# Side chains at the interface of a minibinder and an Asgard oxidoreductase domain

The target is a protein from the Asgard group of archaea that contains a pyruvate/ketoisovalerate oxidoreductase catalytic domain, and the sequence used here may cover just one domain. Its binding site combines an exposed strand edge with neighbouring helices and loops.

Target sequence: MNSGKKEKTQTSIRFSGVGGMGVILSSIILGKAAIYDNKNAVQTQSYGAEQRGSKVKSDILISDLDDPSYPVFDKVDILVAFSQEAYDYYVTSTKKKSLLLINSDLIEKTSIKRNRFNISATSIAEELLSKKITNVVMLGALIKLSKIVSRESILKAIVESVPKSYVDVNVKAFERGYDFFQDN

Starting minibinder, 66 residues: MSDDDKKRVRVRIYTVDLDKDISDPKNLELYKVFEVPVKKSLEALKKYLDLPVQQLIIFKKLKKKN

In silico complex, binder last:
Amino acid sequence: MNSGKKEKTQTSIRFSGVGGMGVILSSIILGKAAIYDNKNAVQTQSYGAEQRGSKVKSDILISDLDDPSYPVFDKVDILVAFSQEAYDYYVTSTKKKSLLLINSDLIEKTSIKRNRFNISATSIAEELLSKKITNVVMLGALIKLSKIVSRESILKAIVESVPKSYVDVNVKAFERGYDFFQDN
Amino acid sequence: MSDDDKKRVRVRIYTVDLDKDISDPKNLELYKVFEVPVKKSLEALKKYLDLPVQQLIIFKKLKKKN
């Protein structure tokens, strides 16, 4: 998010992985958080039979504009890649200054080192005894690095968006991701 | 109850073909519009997220009434 300027700003984020990794849920949670932060969000999803068990993506534009533009997701500002296949396919759809956040447990071969942040999100999720919370670990890291929405708003969105019995473990997952990187 | 608990969102769902230019409104087909508390927005969306079509979903904040 641009700070201190008169004009409104928009930031595009791509979540991508394989089916079952919570890619679409991640973008919806972020969209809810944007609303809590008095922003608008436009989300797209690639969801169909050919996407099952293969590449899944969900893009979200977070906008300070009252009427957000329809997004063009040719190149995104932030890529959150959950798996090697997703990284390989989508890394070229990023800008020179794009933030790259990758799950290093499943992404070993990378071609771009600049503005790339590695987090062992699958290992963290396994320490919390649930592979299904890897996406929330990634959300924690995303919010720390990008600050596109407030920590309070994203936590509220997470709590509202997961089954009640999984709230505590999802909050812990977020905190582990958020605390993984240090402030500069 | 906090102001966040009262916050509402307008959700517009379009069916789209993501291989086309979705900035061109001719390529968007409005499917559903609803307003709900943000807290309930995922629940309200769930029945539409499983449809075997590509979607564009707009979350628009609503201003508080005077």

All structures and binding outcomes described here come from computation, with no experimental measurement behind them.

In the starting model, the binder's third strand pairs with the target's strand through backbone hydrogen bonds, which join binder Gln55, Ile57 and Phe59 to target Gln45, Gln43 and Ala41. Binder Val9, Val38, Leu42 and Leu49 cover a helical surface that includes target Ile28 and Ile35. Binder Leu28, Leu56 and Ile58 gather around Tyr70 in a target loop.

Each round mutates the running best, initially the starting design, and is compared with it. A mutation is carried forward only when its variant becomes the new running best.

## The helical rim, the strand edge and the Tyr70 loop

Round 1 changes Lys7 to Trp, and predicted binding is weaker. The lysine, in a binder loop, lies against target Ile35 and Tyr36 and hydrogen bonds to target Asn38. Tryptophan holds no consistent contact with the target. This rim probably suits a flexible chain with a polar tip better than a rigid, bulky ring.

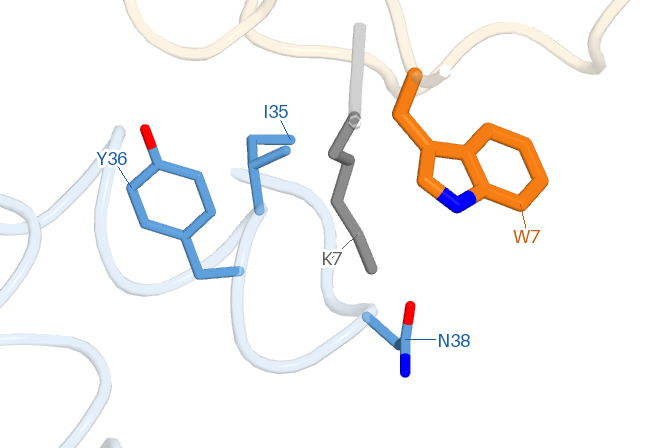
Lys7 to Trp near target Ile35, Tyr36 and Asn38, with the old side chain in gray, the new one in orange and target residues in blue. Here and below, any dashes link polar atoms that lie close in one sampled model; a bond that most other predictions lack is treated as absent in the text.

Round 2 takes Gln55 to Ala, which leaves predicted affinity about the same. This third-strand position loses its side-chain hydrogen bond to target Gln45 but keeps the backbone bond to the same residue. The side-chain bond therefore seems to add little here. The starting design remains the running best.

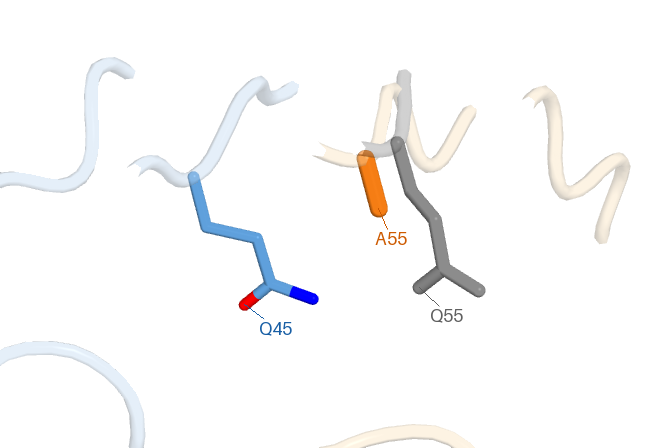
Gln55 to Ala beside target Gln45.

In round 3, Ser23 to Asn is predicted to boost binding greatly. The serine, in a binder loop, only grazes target Tyr70 and Val72. Asparagine rests against target Val72 and hydrogen bonds to the backbone of target Phe73.

Its neighbours engage too. Binder Ile22 replaces binder Leu18 against target Thr44 and forms a backbone hydrogen bond with target Tyr70, which binder Pro25 now also meets. The longer amide plausibly reaches a backbone partner that serine cannot, seating the whole loop. The Asn23 variant becomes the running best.

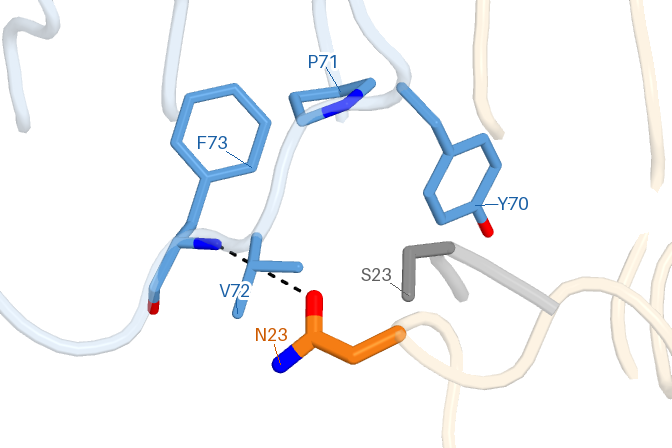
Ser23 to Asn with target Tyr70, Pro71, Val72 and Phe73, the old binder superimposed on the new pose.

Round 4 changes Val11 to Phe, and the variant ranks far worse. The valine sits in the binder's first strand and has no stable contact with the target. The variant cannot be placed reliably on the target, so there are no new contacts to interpret. The larger ring may disturb the binder's own packing in this particular sequence.

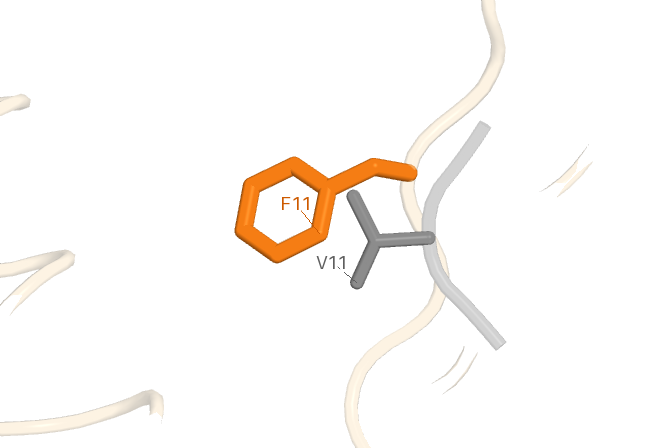
Val11 to Phe, with the variant overlaid on the earlier design's pose and no target residue near enough to draw.

## In and around the third strand

Round 5 mutates Gln54 to Met, and predicted affinity is much lower. The glutamine makes only glancing contact with target Gln45 and Ser46, and methionine merely skims the first of these. Farther off, binder Ile22 leaves target Thr44 and binder Asn23 loses its bond to target Phe73. A polar residue may suit this stretch of strand better, though the local contacts hardly explain so large a drop.

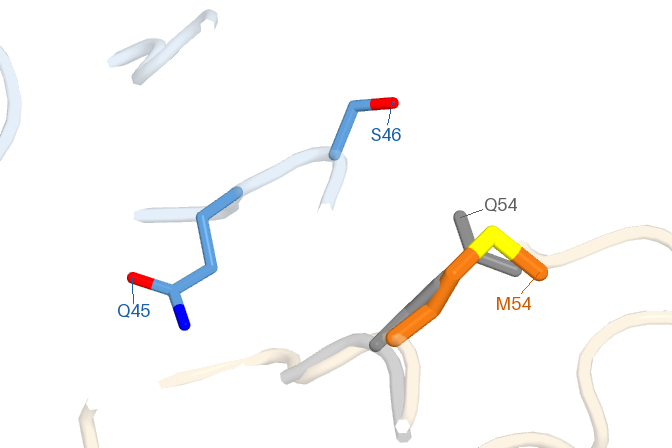
Gln54 to Met alongside target Gln45 and Ser46.

With Val53 to Gly in round 6, predicted binding is essentially unchanged. The valine, just ahead of the third strand, shares a backbone hydrogen bond with target Tyr47. Glycine gives that up for faint contacts along target Gln45 to Gly48. Neither the branched side chain nor that bond appears essential, and the running best keeps Val53.

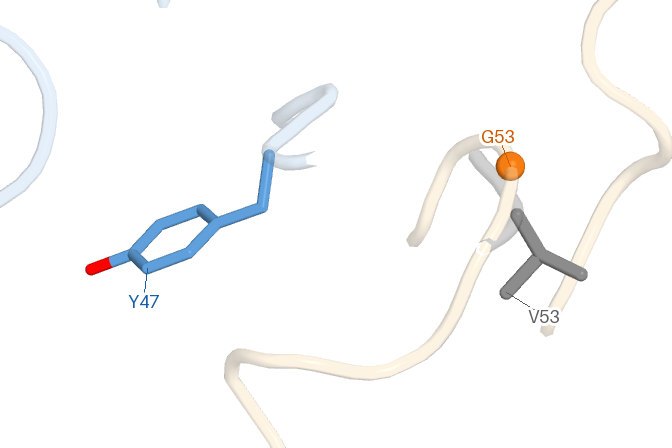
Val53 to Gly next to target Tyr47.

Round 7 combines Leu28 to Val with Gln55 to Thr, and the pair is expected to hurt badly. The shorter valine no longer reaches target Tyr70, and binder Ile22 loses its hold on target Thr44 and Tyr70. Threonine keeps the backbone pairing with target Gln45 and adds another hydrogen bond to it. A loosened grip around the target's Tyr70 is a reasonable explanation, but the cost cannot be assigned to either mutation alone.

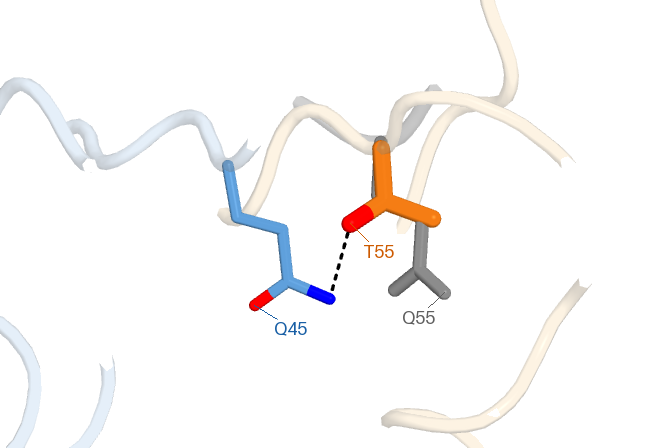
Gln55 to Thr with target Gln45.

Round 8, Leu56 to Ser, is predicted to diminish binding sharply. From the third strand, leucine spans target Val42, Thr44 and Tyr70, linking the target's strand with its loop. Serine gives up all of this for a hydrogen bond to target Gln45. A small hydroxyl group probably cannot make up for the nonpolar surface that leucine buries.

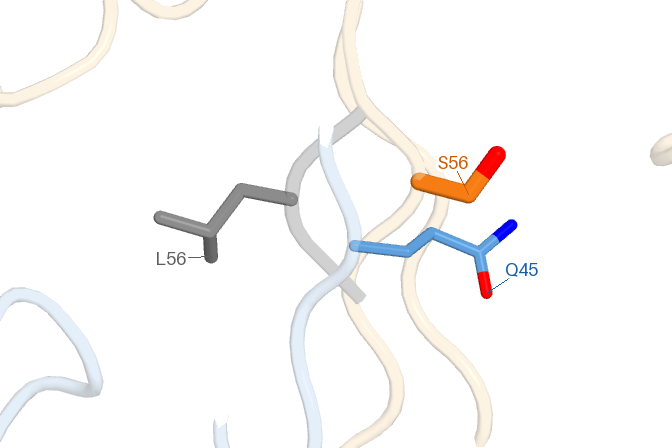
Leu56 to Ser near target Gln45, the old binder superimposed on the new pose.

## Loop contacts around the paired strands

Round 9 changes Ile22 to Leu and ranks worse. Leucine leans on target Tyr70 but lacks isoleucine's backbone bond to that residue and its contact with target Thr44. Binder Asn23 also shifts, leaving target Val72 and Phe73 to bond with the backbone of target Tyr70. The two side chains are equal in size, so the position of the branch seems to matter for how this binder loop sits.

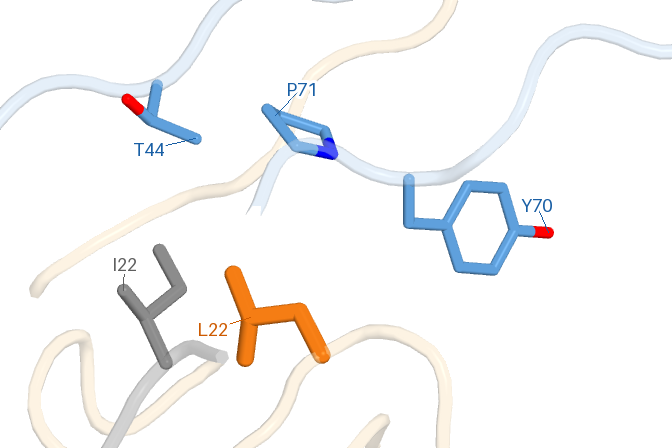
Ile22 to Leu with target Thr44, Tyr70 and Pro71, the old binder overlaid on the new pose.

In round 10, Lys60 to Arg gives lower predicted affinity. Either side chain forms a salt bridge from the third strand to target Asp67. Elsewhere, binder Lys7 trades contact with target Ile35 for a bond to the backbone of target Tyr36. These contacts do not explain the result, but preserving the charge is evidently not enough.

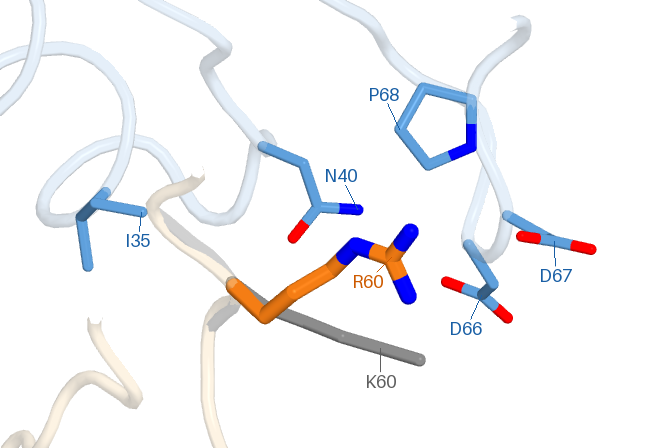
Lys60 to Arg among target Ile35, Asn40, Asp66, Asp67 and Pro68.

Round 11 takes Leu49 to Asn, which is expected to hurt. The leucine reaches from a binder loop to Ile28 on a target helix. Asparagine turns instead to target Tyr47, touching it and forming a hydrogen bond, while binder Asn23 loses target Val72 and Phe73. As in round 8, a new polar bond appears to be poor compensation for lost hydrophobic contact.

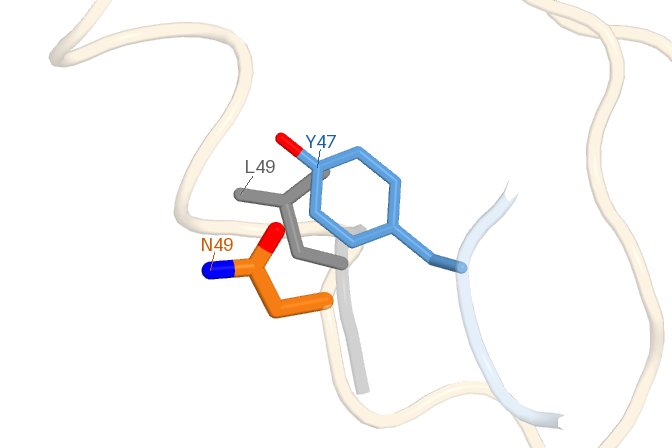
Leu49 to Asn beside target Tyr47, the old binder superimposed on the new pose.

Round 12 mutates Pro52 to Leu, and predicted binding is far weaker. The proline only brushes target Tyr47, yet the leucine variant yields no trustworthy bound arrangement. Because proline restricts the backbone, its role may be to shape the loop leading into the binder's third strand.

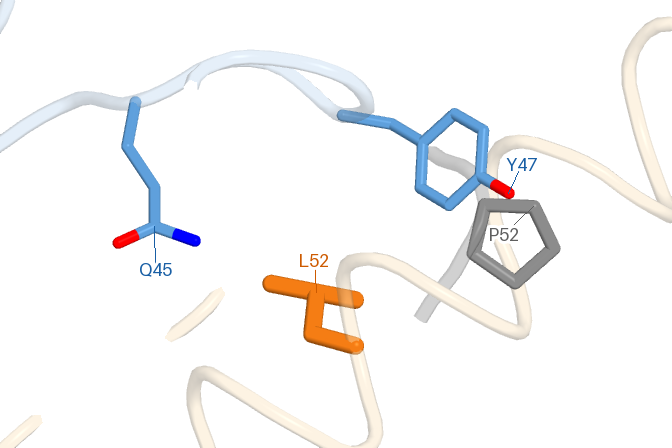
Pro52 to Leu near target Gln45 and Tyr47, with the variant overlaid on the earlier design's pose.

## The periphery and the helical face

Round 13 pairs Asp17 to Pro with Lys64 to Pro, and predicted affinity is higher. Both positions lie in binder loops, and neither has a lasting target contact before or after. Binder Lys7 makes the same exchange seen in round 10, where the outcome is the opposite, so that shift is an unlikely cause.

The prolines may stiffen their loops, but the contacts do not establish this, and their separate contributions are unknown. Both join Asn23 in the new running best.

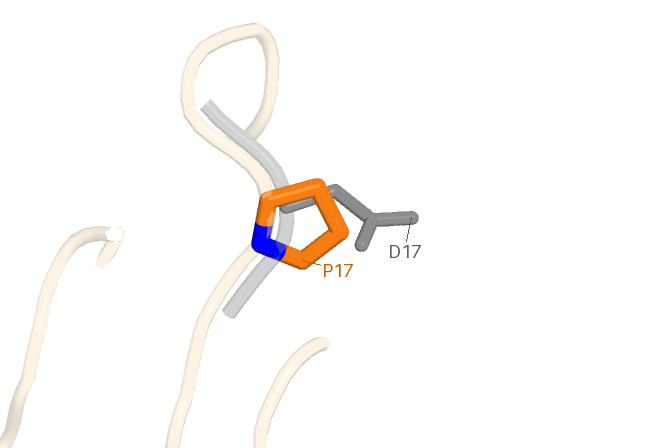
Asp17 to Pro, with no target residue close enough to show.

Round 14 changes Leu28 to Lys and Lys39 to Glu, which together are predicted to diminish binding. The contacts at both positions persist: binder residue 28 touches target Tyr70, and binder residue 39 lies against target Glu160 while keeping a backbone bond with target Tyr36. The new glutamate may be repelled by the target's Glu160, and lysine may cover an aromatic ring less well than leucine does. Either or both could be responsible.

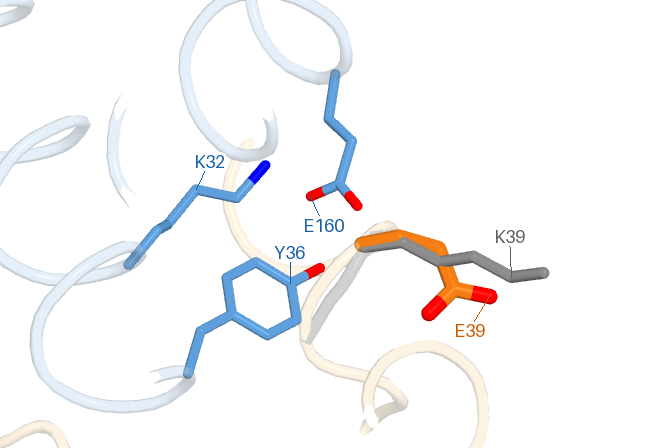
Lys39 to Glu with target Lys32, Tyr36 and Glu160.

In round 15, Ser41 to Trp comes with Lys61 to Arg, and the variant ranks worse. The serine, in the binder's helix, scarcely reaches target Lys32, whereas tryptophan spreads over target Gly31, Lys32 and Ile35. Arginine retains lysine's contacts, including a salt bridge to target Asp66, and adds a hydrogen bond to target Asn40.

Meanwhile, binder Ile22 loses its bond to target Tyr70, and the backbone bond of binder Lys39 moves from target Tyr36 to target Lys32. Added bulk at one or both positions may nudge the binder out of its preferred seat.

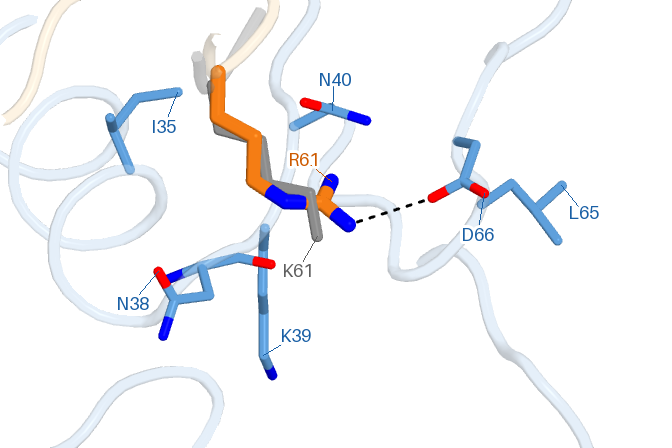
Lys61 to Arg surrounded by target Ile35, Asn38, Lys39, Asn40 and Asp66.

## The binder's strands and the Asn23 loop

Round 16 combines Asn23 to Leu with Ile57 to Tyr, and predicted binding is much weaker. Leucine's side chain cannot hydrogen bond to the backbone of target Phe73, and it sits only loosely along that target loop. Tyrosine keeps the strand pairing with target Gln43, lies across target Gln43 and Gln45, and hydrogen bonds to the latter. Round 3 makes the lost asparagine a likely contributor, although a cost from tyrosine cannot be excluded.

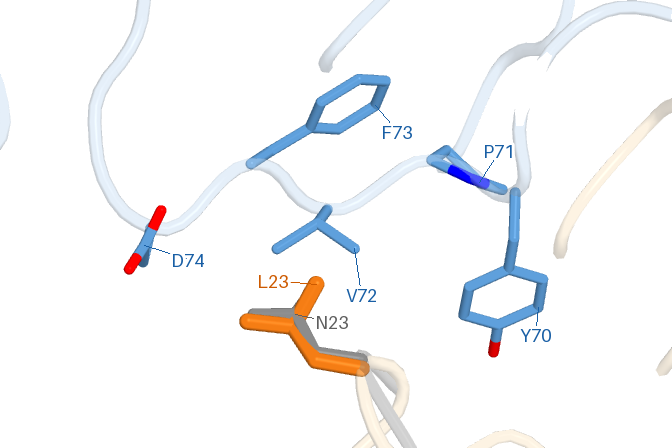
Asn23 to Leu along target Tyr70, Pro71, Val72, Phe73 and Asp74.

Round 17, Gln55 to Asn, is expected to hurt severely. The backbone bond to target Gln45 survives, and the only loss is a bond from binder Lys60 to the backbone of target Asp66. Alanine is tolerated here in round 2, albeit in an earlier sequence, so shortening alone is an unlikely cause. Asparagine's amide sits close to the backbone and may unsettle the strand, but the contacts leave the size of the drop unexplained.

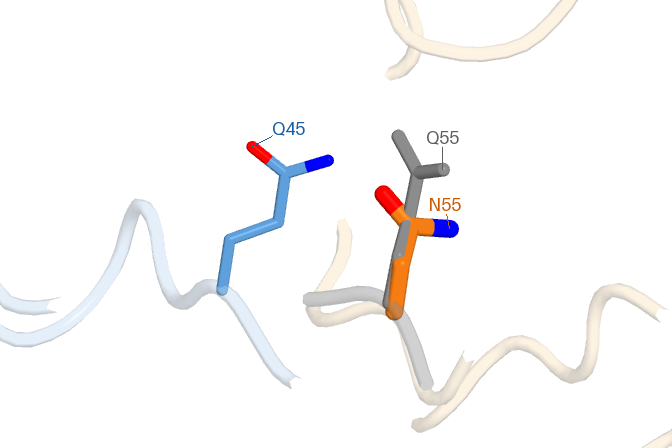
Gln55 to Asn beside target Gln45.

Round 18 applies Val11 to Phe to the current running best, and it is predicted to boost binding. Like valine, the phenylalanine makes no sustained contact with the target. Elsewhere, binder Ser41 settles against target Lys32 and binder Phe59 against target Gly31, while binder Lys39, Leu49 and Lys61 each give up an interaction. The ring may act indirectly, by adjusting how the binder's helix and sheet fit together.

The same mutation ranks far worse in round 4, where the sequence differs only in lacking Pro17 and Pro64. Its predicted effect thus appears to depend on that background, for reasons the contacts do not reveal. Phe11 is kept.

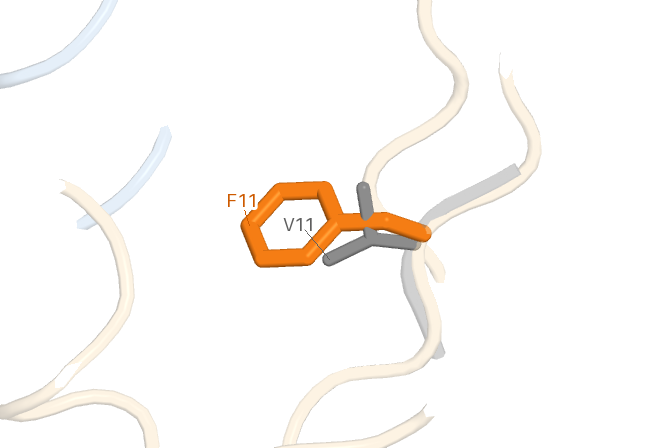
Val11 to Phe, with no target residue near enough to draw.

## The whole interface

The best design overall carries Val11 to Phe, Asp17 to Pro, Ser23 to Asn and Lys64 to Pro. It ranks far better than the start, and its interface is modelled with confidence.

Final sequence: MSDDDKKRVRFRIYTVPLDKDINDPKNLELYKVFEVPVKKSLEALKKYLDLPVQQLIIFKKLKPKN

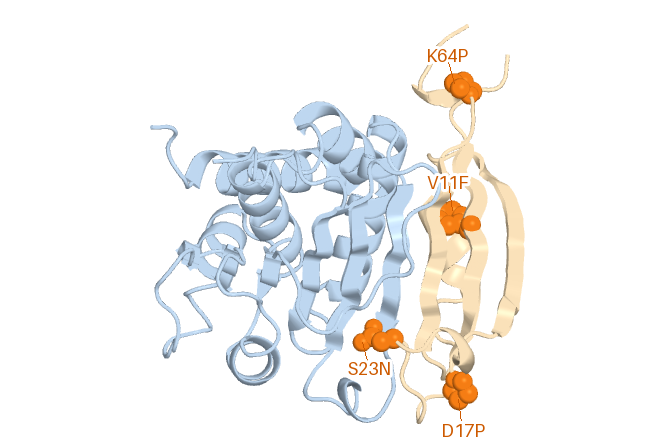
The whole final complex, with the target in pale blue, the binder in pale orange and the side chains that differ from the start as orange spheres.

The predictions favor a binder strand that pairs with target Ala41, Gln43 and Gln45, with hydrophobic side chains on either side. Binder Leu56 bridges target Val42, Thr44 and Tyr70, and binder Leu49 covers target Ile28. Small polar replacements rank worse at both positions despite forming hydrogen bonds. Binder Val38, Leu42 and Phe59 also cover the target's helices in the model, though their importance is untested.

At the target's Tyr70 loop, the favored arrangement is binder Asn23 bonding to the backbone of target Phe73, supported by a beta-branched Ile22 and probably by Leu28. Along the binder's third strand and its approach, the predictions prefer Pro52 to leucine, Gln54 to methionine, and Lys60 to arginine opposite target Asp67. Binder position 55 accepts glutamine or alanine but fares poorly with asparagine, and position 53 tolerates glycine.

The paired mutations suggest, less firmly, avoiding an acidic residue next to target Glu160 and extra bulk around target Ile35. Away from the interface, the predictions favor binder Pro17 and Pro64 as a pair, and favor Phe11 only in the sequence that already carries them.